Q: What surface of the target does the binder cover?

A: A mostly helical patch and an adjoining loop on a helix-turn-helix protein from Photorhabdus. Every structure and effect on binding described here comes from computation, not experiment.

Q: The target sequence is: MDRELLNLRQKLTSAQWSQIAKMSGTTTAYLNQIAHGFRRPSVSLSQRIEDATVAICPDMAIRKESLAFAPMRRVAK

The starting binder, a nanobody, is: EVQLVESGGGLVQPGGSLRLSCTASGMITNIIATGWYRQAPGNQRELAATIVRDGNIFYADSVKGRFTISRDKNTVYLQMNSLKPEDTAVYYCHLALYISSSTQRNYWGQGTQVTVSS

The predicted pose of the binder on its target:
Amino acid sequence: MDRELLNLRQKLTSAQWSQIAKMSGTTTAYLNQIAHGFRRPSVSLSQRIEDATVAICPDMAIRKESLAFAPMRRVAK
Amino acid sequence: EVQLVESGGGLVQPGGSLRLSCTASGMITNIIATGWYRQAPGNQRELAATIVRDGNIFYADSVKGRFTISRDKNTVYLQMNSLKPEDTAVYYCHLALYISSSTQRNYWGQGTQVTVSS
Repeated sequence: MDRELLNLRQKLTSAQWSQIAKMSGTTTAYLNQIAHGFRRPSVSLSQRIEDATVAICPDMAIRKESLAFAPMRRVAK
Repeated sequence: EVQLVESGGGLVQPGGSLRLSCTASGMITNIIATGWYRQAPGNQRELAATIVRDGNIFYADSVKGRFTISRDKNTVYLQMNSLKPEDTAVYYCHLALYISSSTQRNYWGQGTQVTVSS
């Protein structure tokens, strides 16, 4: 099972990643936890993350549904 | 069906100002983000300024304090003050919107050249 947000993180500069967190109204630490599947974002945070990726990297934007359906607290097997 | 018309670029001396405008055709609903990207020769296109759907405004660190983005209906503006040679680039208007609950569409303007040279 692919982690689209984690894959995106690996393609961005640290500055771009930080700006996505800032635009989303969260921290880079929390965004990292979401990317690794340790936190499921709220519906509103998922939307803000999508909007931020559209603004920062429109060709690689992440859909809120991929964030909302990602496994929590377990590594996908 | 959505068309973006840009204006306001040109040649200016360092320290000068320019105002870019971008007007979207028709009624635009469900906006995700609208703003300005720029691309200098040999570089990747980068975000300069954007307004997101909640009304929040974000600037690249390189332009913060010098550029001001604003929107009036279907027109987005970029006021560029204290221009520097490193601001030289083609500036592209960007509009992203939902066309359905799960489908987004990105629109780009043709680009307008901004040249800052002494």

Numbering runs sequentially along each chain, not by an antibody scheme, and all changes are in the binder. Its Gln104, in CDR3, only grazes target Val54, Ala61 and Arg63. Would p.Gln104Ile disrupt binding?

A: No, it is predicted to enhance binding greatly, and this variant becomes the parent sequence, the base for further changes. Ile104 packs against target Glu50 and Arg63, and binder Tyr98 gains a hydrogen bond to target Lys64. Isoleucine probably suits the hydrocarbon stems of those charged side chains.

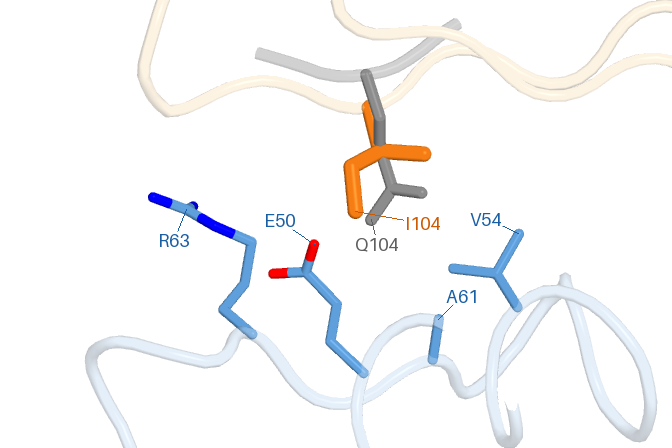
The site of p.Gln104Ile, with the old side chain gray, the new one orange, and target Glu50, Val54, Ala61 and Arg63 blue. In every panel, a dashed line is a polar contact in that particular model; the text goes by what most predictions agree on, which may be fewer bonds.

Q: Binder Asp54, in CDR2, has no lasting target contact. True or false: p.Asp54Tyr would cost some binding.

A: False; predicted binding is retained, and the parent sequence stays. Tyrosine finds no steady partner either, which probably explains the indifference.

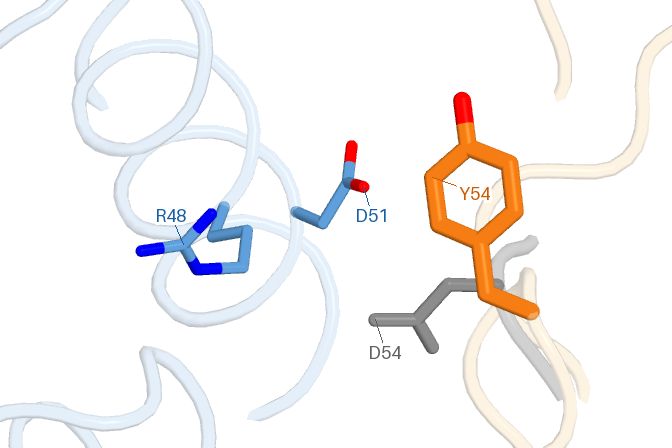
The site of p.Asp54Tyr, with target Arg48 and Asp51.

Q: In CDR3, Ser101 makes no steady contact, while Ser102 has a backbone hydrogen bond to target Arg63. Is binding gained or reduced with p.Ser101Met+p.Ser102Tyr?

A: Neither; modelled binding is about the same, and the pair is set aside. Met101 finds no partner. Tyr102 keeps the backbone bond, which needs no particular side chain, and leans on Arg63 without evident benefit.

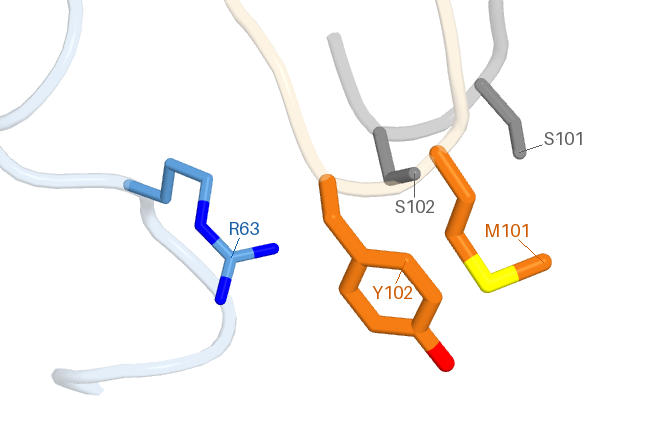
The sites of p.Ser101Met+p.Ser102Tyr, with target Arg63.

Q: Binder Ile104 rests against target Glu50 and Arg63. Does p.Ile104Asp make it bind better?

A: No, it is predicted to bind far worse. No reliable pose emerges, so the new contacts are unknown. Plausibly, aspartate gives up nonpolar packing and brings a negative charge near Glu50.

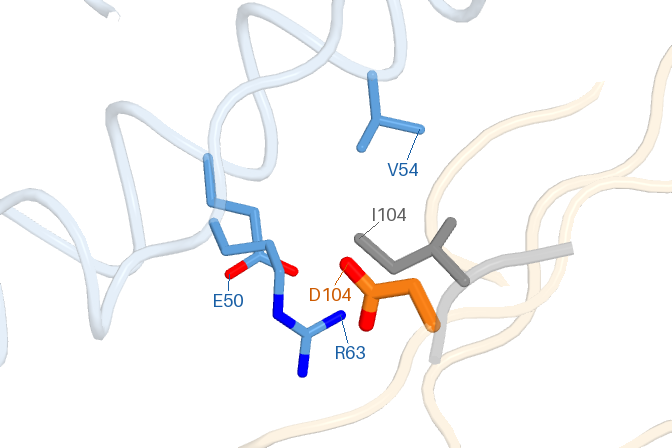
The site of p.Ile104Asp, with target Glu50, Val54 and Arg63.

Q: Next to that isoleucine, binder Thr103 brushes target Arg63. Does p.Thr103Ile+p.Ile104Tyr hurt binding?

A: Yes, it hurts predicted binding. Ile103 has no steady contact, Tyr104 lies against target Val54 instead of Glu50 and Arg63, and binder Tyr98 loses its bond to target Lys64. The ring may fit poorly, though this trial alone cannot separate the changes.

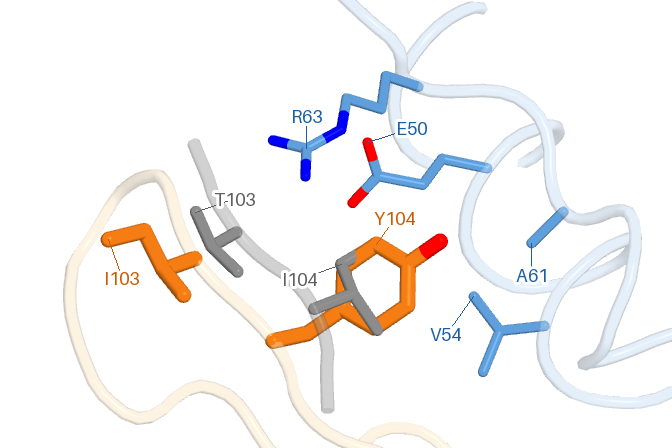
The sites of p.Thr103Ile+p.Ile104Tyr, with target Glu50, Val54, Ala61 and Arg63.

Q: Ala33, in CDR1, just reaches target Val54 and Ala55. If p.Ala33Phe were made, would binding suffer?

A: Yes, computed binding would suffer badly. Phe33 presses on target Asp51 and Val54, but binder Ile32, Tyr98 and Ile104 lose their respective contacts with target Val54, Lys64 and Glu50. So large a ring probably wedges the surfaces apart.

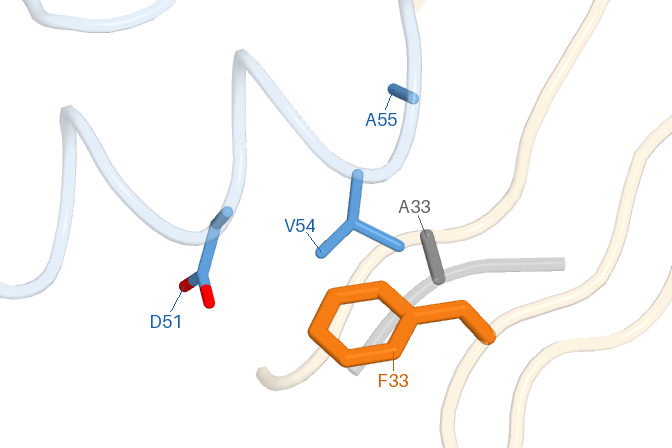
The site of p.Ala33Phe, with target Asp51, Val54 and Ala55.

Q: Tyr98, in CDR3, hydrogen-bonds to target Gln47, Glu50 and Lys64, while binder Asp54 has no steady partner. Would p.Asp54Asn+p.Tyr98Phe disrupt binding?

A: Yes, predicted binding weakens. Asn54 stays free, Phe98 settles against target Arg63 without those hydrogen bonds, and binder Ile104 leaves target Glu50. Removing the hydroxyl from such polar surroundings is the likelier cause, but it is not tested alone.

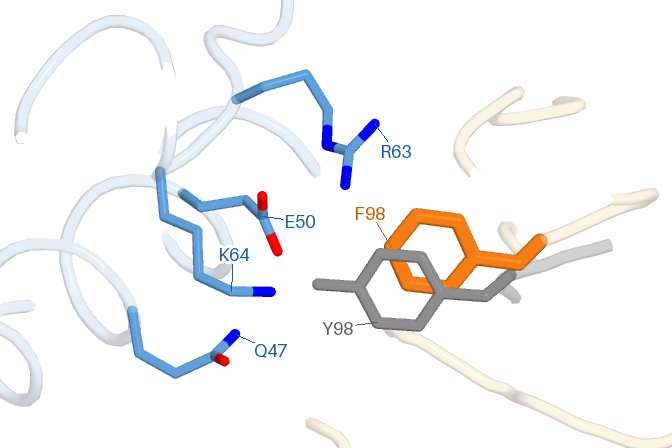
The site of p.Tyr98Phe, with target Gln47, Glu50, Arg63 and Lys64.

Q: Back to binder Ile104, against target Glu50 and Arg63. True or false: p.Ile104Tyr alone would cost some binding.

A: True, modelled binding drops. Tyr104 again shifts to target Val54, and binder Tyr98 trades its bond to target Lys64 for one to target Asp51. This spot seems to prefer a compact aliphatic side chain.

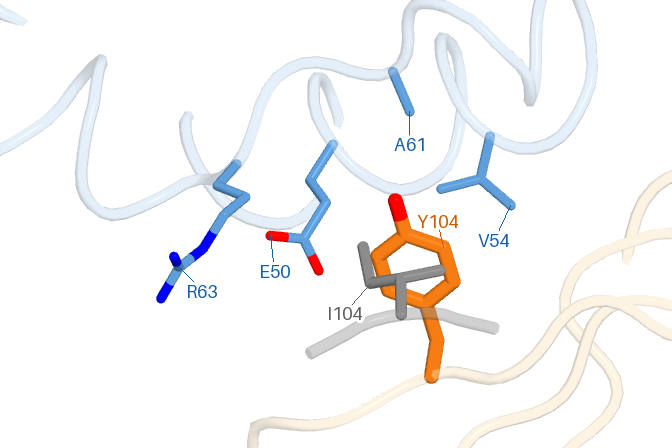
The site of p.Ile104Tyr, with target Glu50, Val54, Ala61 and Arg63.

Q: Arg53, in CDR2, forms salt bridges with target Glu50 and Asp51. Is binding gained or reduced with p.Arg53Gly?

A: Neither; it is predicted to be about unchanged, so the parent sequence stands. Gly53 merely skims Asp51. The contacts do not explain why losing the salt bridges costs so little.

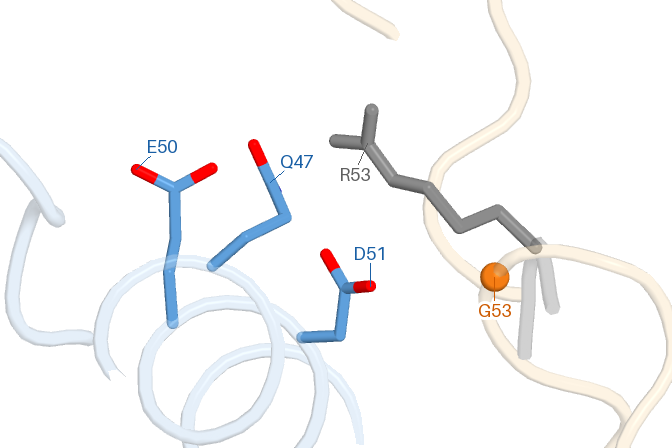
The site of p.Arg53Gly, with target Gln47, Glu50 and Asp51.

Q: Besides those Arg53 salt bridges, CDR2 has Phe58 resting on target Met23. Does p.Arg53Leu+p.Phe58Asp improve binding?

A: No, predicted binding is far worse, with no trustworthy pose. Since glycine is tolerated at binder position 53, a charge replacing the ring beside Met23 is a reasonable suspect, but leucine may contribute.

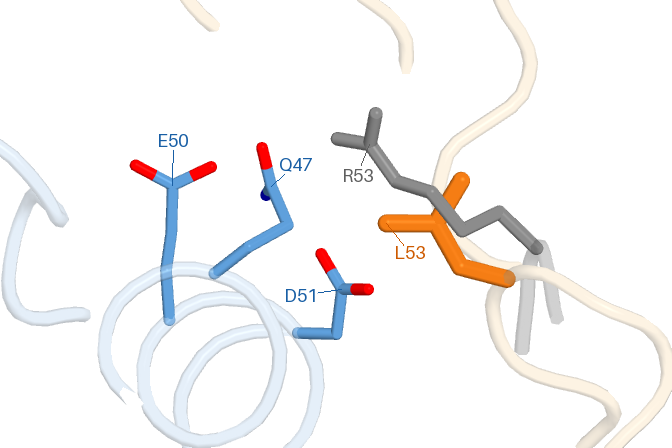
The site of p.Arg53Leu, laid onto the parent sequence's pose, with target Gln47, Glu50 and Asp51.

Q: Thr50, in CDR2, sits against target Ala55. Does p.Thr50Arg hurt binding?

A: Yes, it severely hurts computed binding. Yet Arg50 keeps that contact and hydrogen-bonds to the backbone of target Asp51, while binder Arg53 gains a bond to target Gln47. These contacts do not explain the loss; burying a long, charged side chain may be costly.

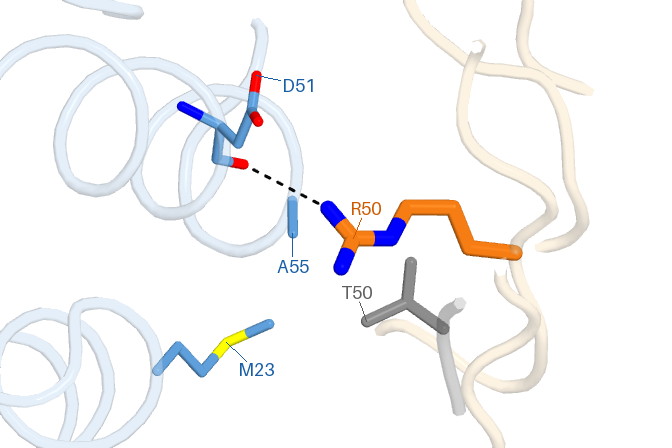
The site of p.Thr50Arg, with target Met23, Asp51 and Ala55.

Q: Binder Thr103 lightly touches target Arg63. If p.Thr103Val were made, would binding suffer?

A: No, it is expected to hold steady, and the parent sequence stays. The similarly shaped valine touches Arg63 just as lightly, suggesting the hydroxyl matters little.

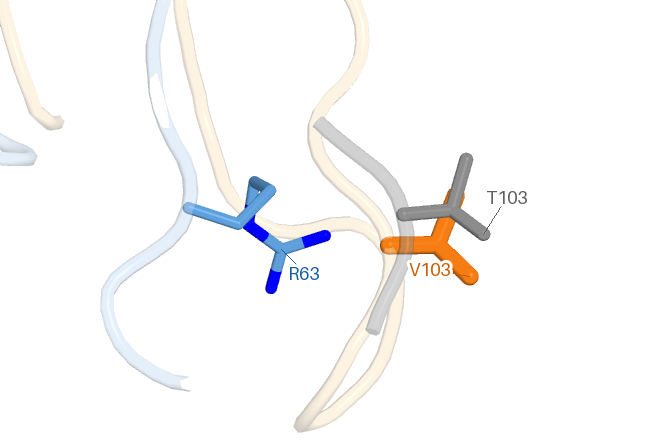
The site of p.Thr103Val, with target Arg63.

Q: Binder Phe58 lies on target Met23. Would p.Phe58Trp disrupt binding?

A: No, modelled binding looks undisturbed, though the change is not kept. Trp58 also lies on Met23, and either ring probably suits methionine's flexible, sulfur-containing side chain.

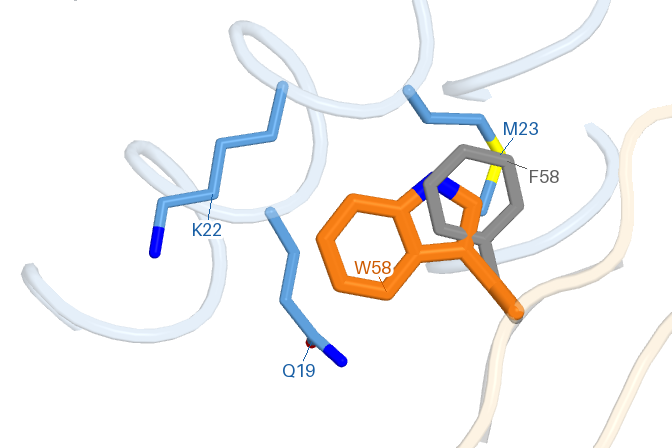
The site of p.Phe58Trp, with target Gln19, Lys22 and Met23.

Q: Binder Tyr98 still bonds to target Gln47, Glu50 and Lys64. True or false: p.Tyr98Glu would cost some binding.

A: False; predicted binding is retained, and the parent sequence stands. Glu98 forms salt bridges with target Arg63 and Lys64 but sits near target Glu50 and Glu65, so attraction and repulsion may cancel.

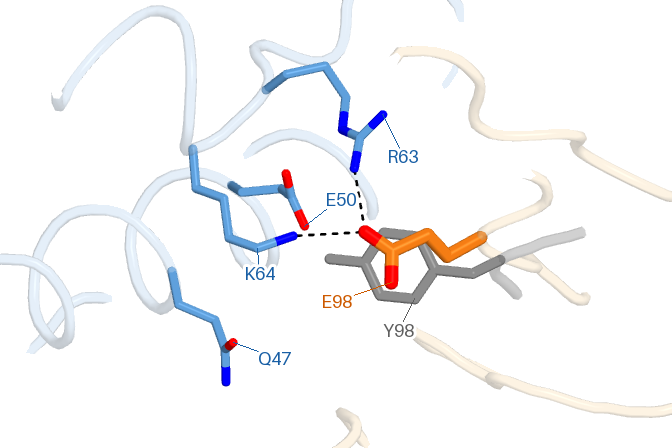
The site of p.Tyr98Glu, with target Gln47, Glu50, Arg63 and Lys64.

Q: Ile32, in CDR1, covers target Asp51 and Val54, and Asn106, in CDR3, hydrogen-bonds to the backbone of target Pro58. Is binding gained or reduced with p.Ile32Leu+p.Asn106Leu?

A: Reduced, in the prediction. Leu32 keeps only Val54, Leu106 meets target Pro58 and Asp59 without the hydrogen bond, and binder Ile104 loses target Glu50. Either the altered packing or the missing bond could be responsible.

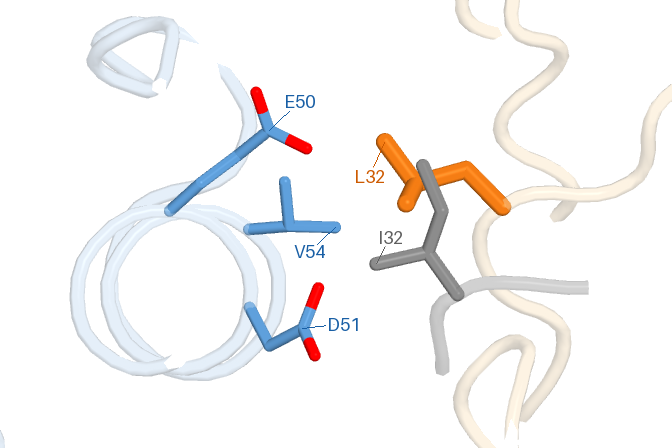
The site of p.Ile32Leu, with target Glu50, Asp51 and Val54.

Q: Val52, in CDR2, makes only glancing contact with target Met23, Asp51 and Ala55. Does p.Val52Thr make the binder bind better?

A: Yes, predicted binding goes up, and the change joins the parent sequence. Thr52 fits against Asp51, although binder Asp54 now sits near that same acid. A hydroxyl may suit this polar neighbour better than a methyl, though no hydrogen bond is evident.

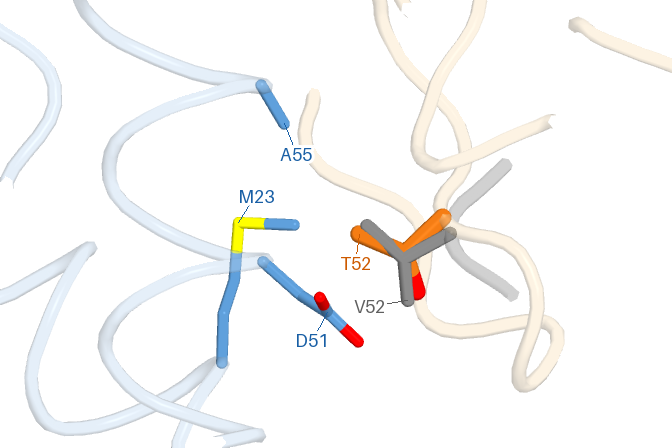
The site of p.Val52Thr, with target Met23, Asp51 and Ala55.

Q: Binder Arg53 now has its salt bridge with target Asp51. Does p.Arg53Gln hurt binding?

A: Yes, it hurts modelled binding. Gln53 only brushes target Gln47 and Asp51. The charge may matter in this parent sequence, but glycine's neutral result in the previous one means the salt bridge is not a full explanation.

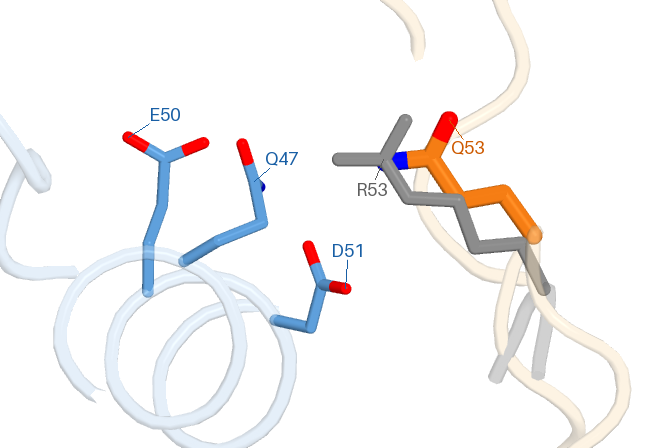
The site of p.Arg53Gln, with target Gln47, Glu50 and Asp51.

Q: Binder Phe58 now contacts target Gln19 and Met23, and binder Ser102 has its backbone bond to target Arg63. If p.Phe58Tyr+p.Ser102Tyr were made, would binding suffer?

A: No, it is predicted to hold steady, and the pair is not kept. Both tyrosines preserve the existing contacts, which is probably why little changes.

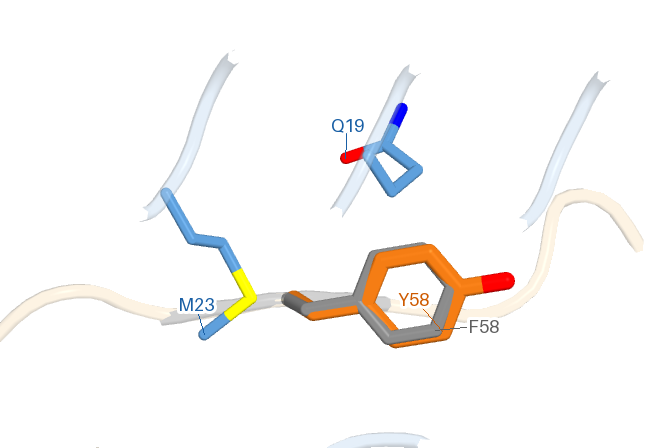
The site of p.Phe58Tyr, with target Gln19 and Met23.

Q: Binder Ala33 now rests on target Ala55, and binder Tyr98 bonds to target Gln47, Glu50 and Lys64. Would p.Ala33Val+p.Tyr98Lys disrupt binding?

A: No, it enhances predicted binding, and both changes are kept. Val33 nestles against target Asp51, Val54 and Ala55, while Lys98 lies along target Glu50 and forms salt bridges with it and target Glu65. Binder Arg53 adds contact with target Gln47 and a salt bridge to Glu50, and binder Leu47 moves from target Ile56 to Ala55. Binder His94 leaves target Pro58, and binder Ser102 loses its backbone bond. Valine may fill space without phenylalanine's crowding, and lysine may complement the acids, but neither can be credited alone.

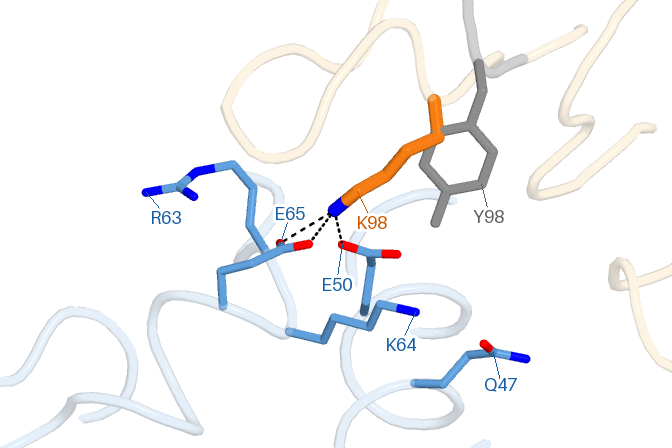
The site of p.Tyr98Lys, with target Gln47, Glu50, Arg63, Lys64 and Glu65.

Q: Which design is best overall?

A: The one carrying p.Ala33Val+p.Val52Thr+p.Tyr98Lys+p.Gln104Ile, predicted to bind far better than the start, with a confidently modelled interface. Its sequence is: EVQLVESGGGLVQPGGSLRLSCTASGMITNIIVTGWYRQAPGNQRELAATITRDGNIFYADSVKGRFTISRDKNTVYLQMNSLKPEDTAVYYCHLALKISSSTIRNYWGQGTQVTVSS

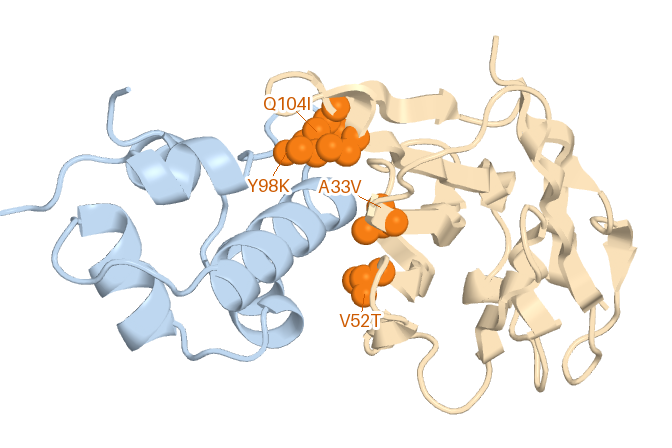
The whole final complex, with the target pale blue, the binder pale orange, and side chains that differ from the start as orange spheres.

Q: What does this target want from a binder?

A: The predictions favor compact side chains against the target helix bearing Glu50, Asp51, Val54 and Ala55. In the binder, that means isoleucine at 104 above all, threonine at 50 and 52, and valine at 33 together with lysine at 98, which reaches the target's acids. They also support keeping binder Arg53 near those acids, Ile32 on the helix, and an aromatic ring at 58 against target Met23. Binder Asn106 and framework Trp108 meet target Pro58, and framework Tyr37 bonds to the backbone of target Ala55, though none of these is tested alone.

They disfavor aspartate or tyrosine at binder position 104, phenylalanine at 33, arginine at 50 and glutamine at 53. Paired changes also cast doubt on phenylalanine at 98 and aspartate at 58, while binder positions 54 and 101 to 103 show no predicted gain from the changes tried.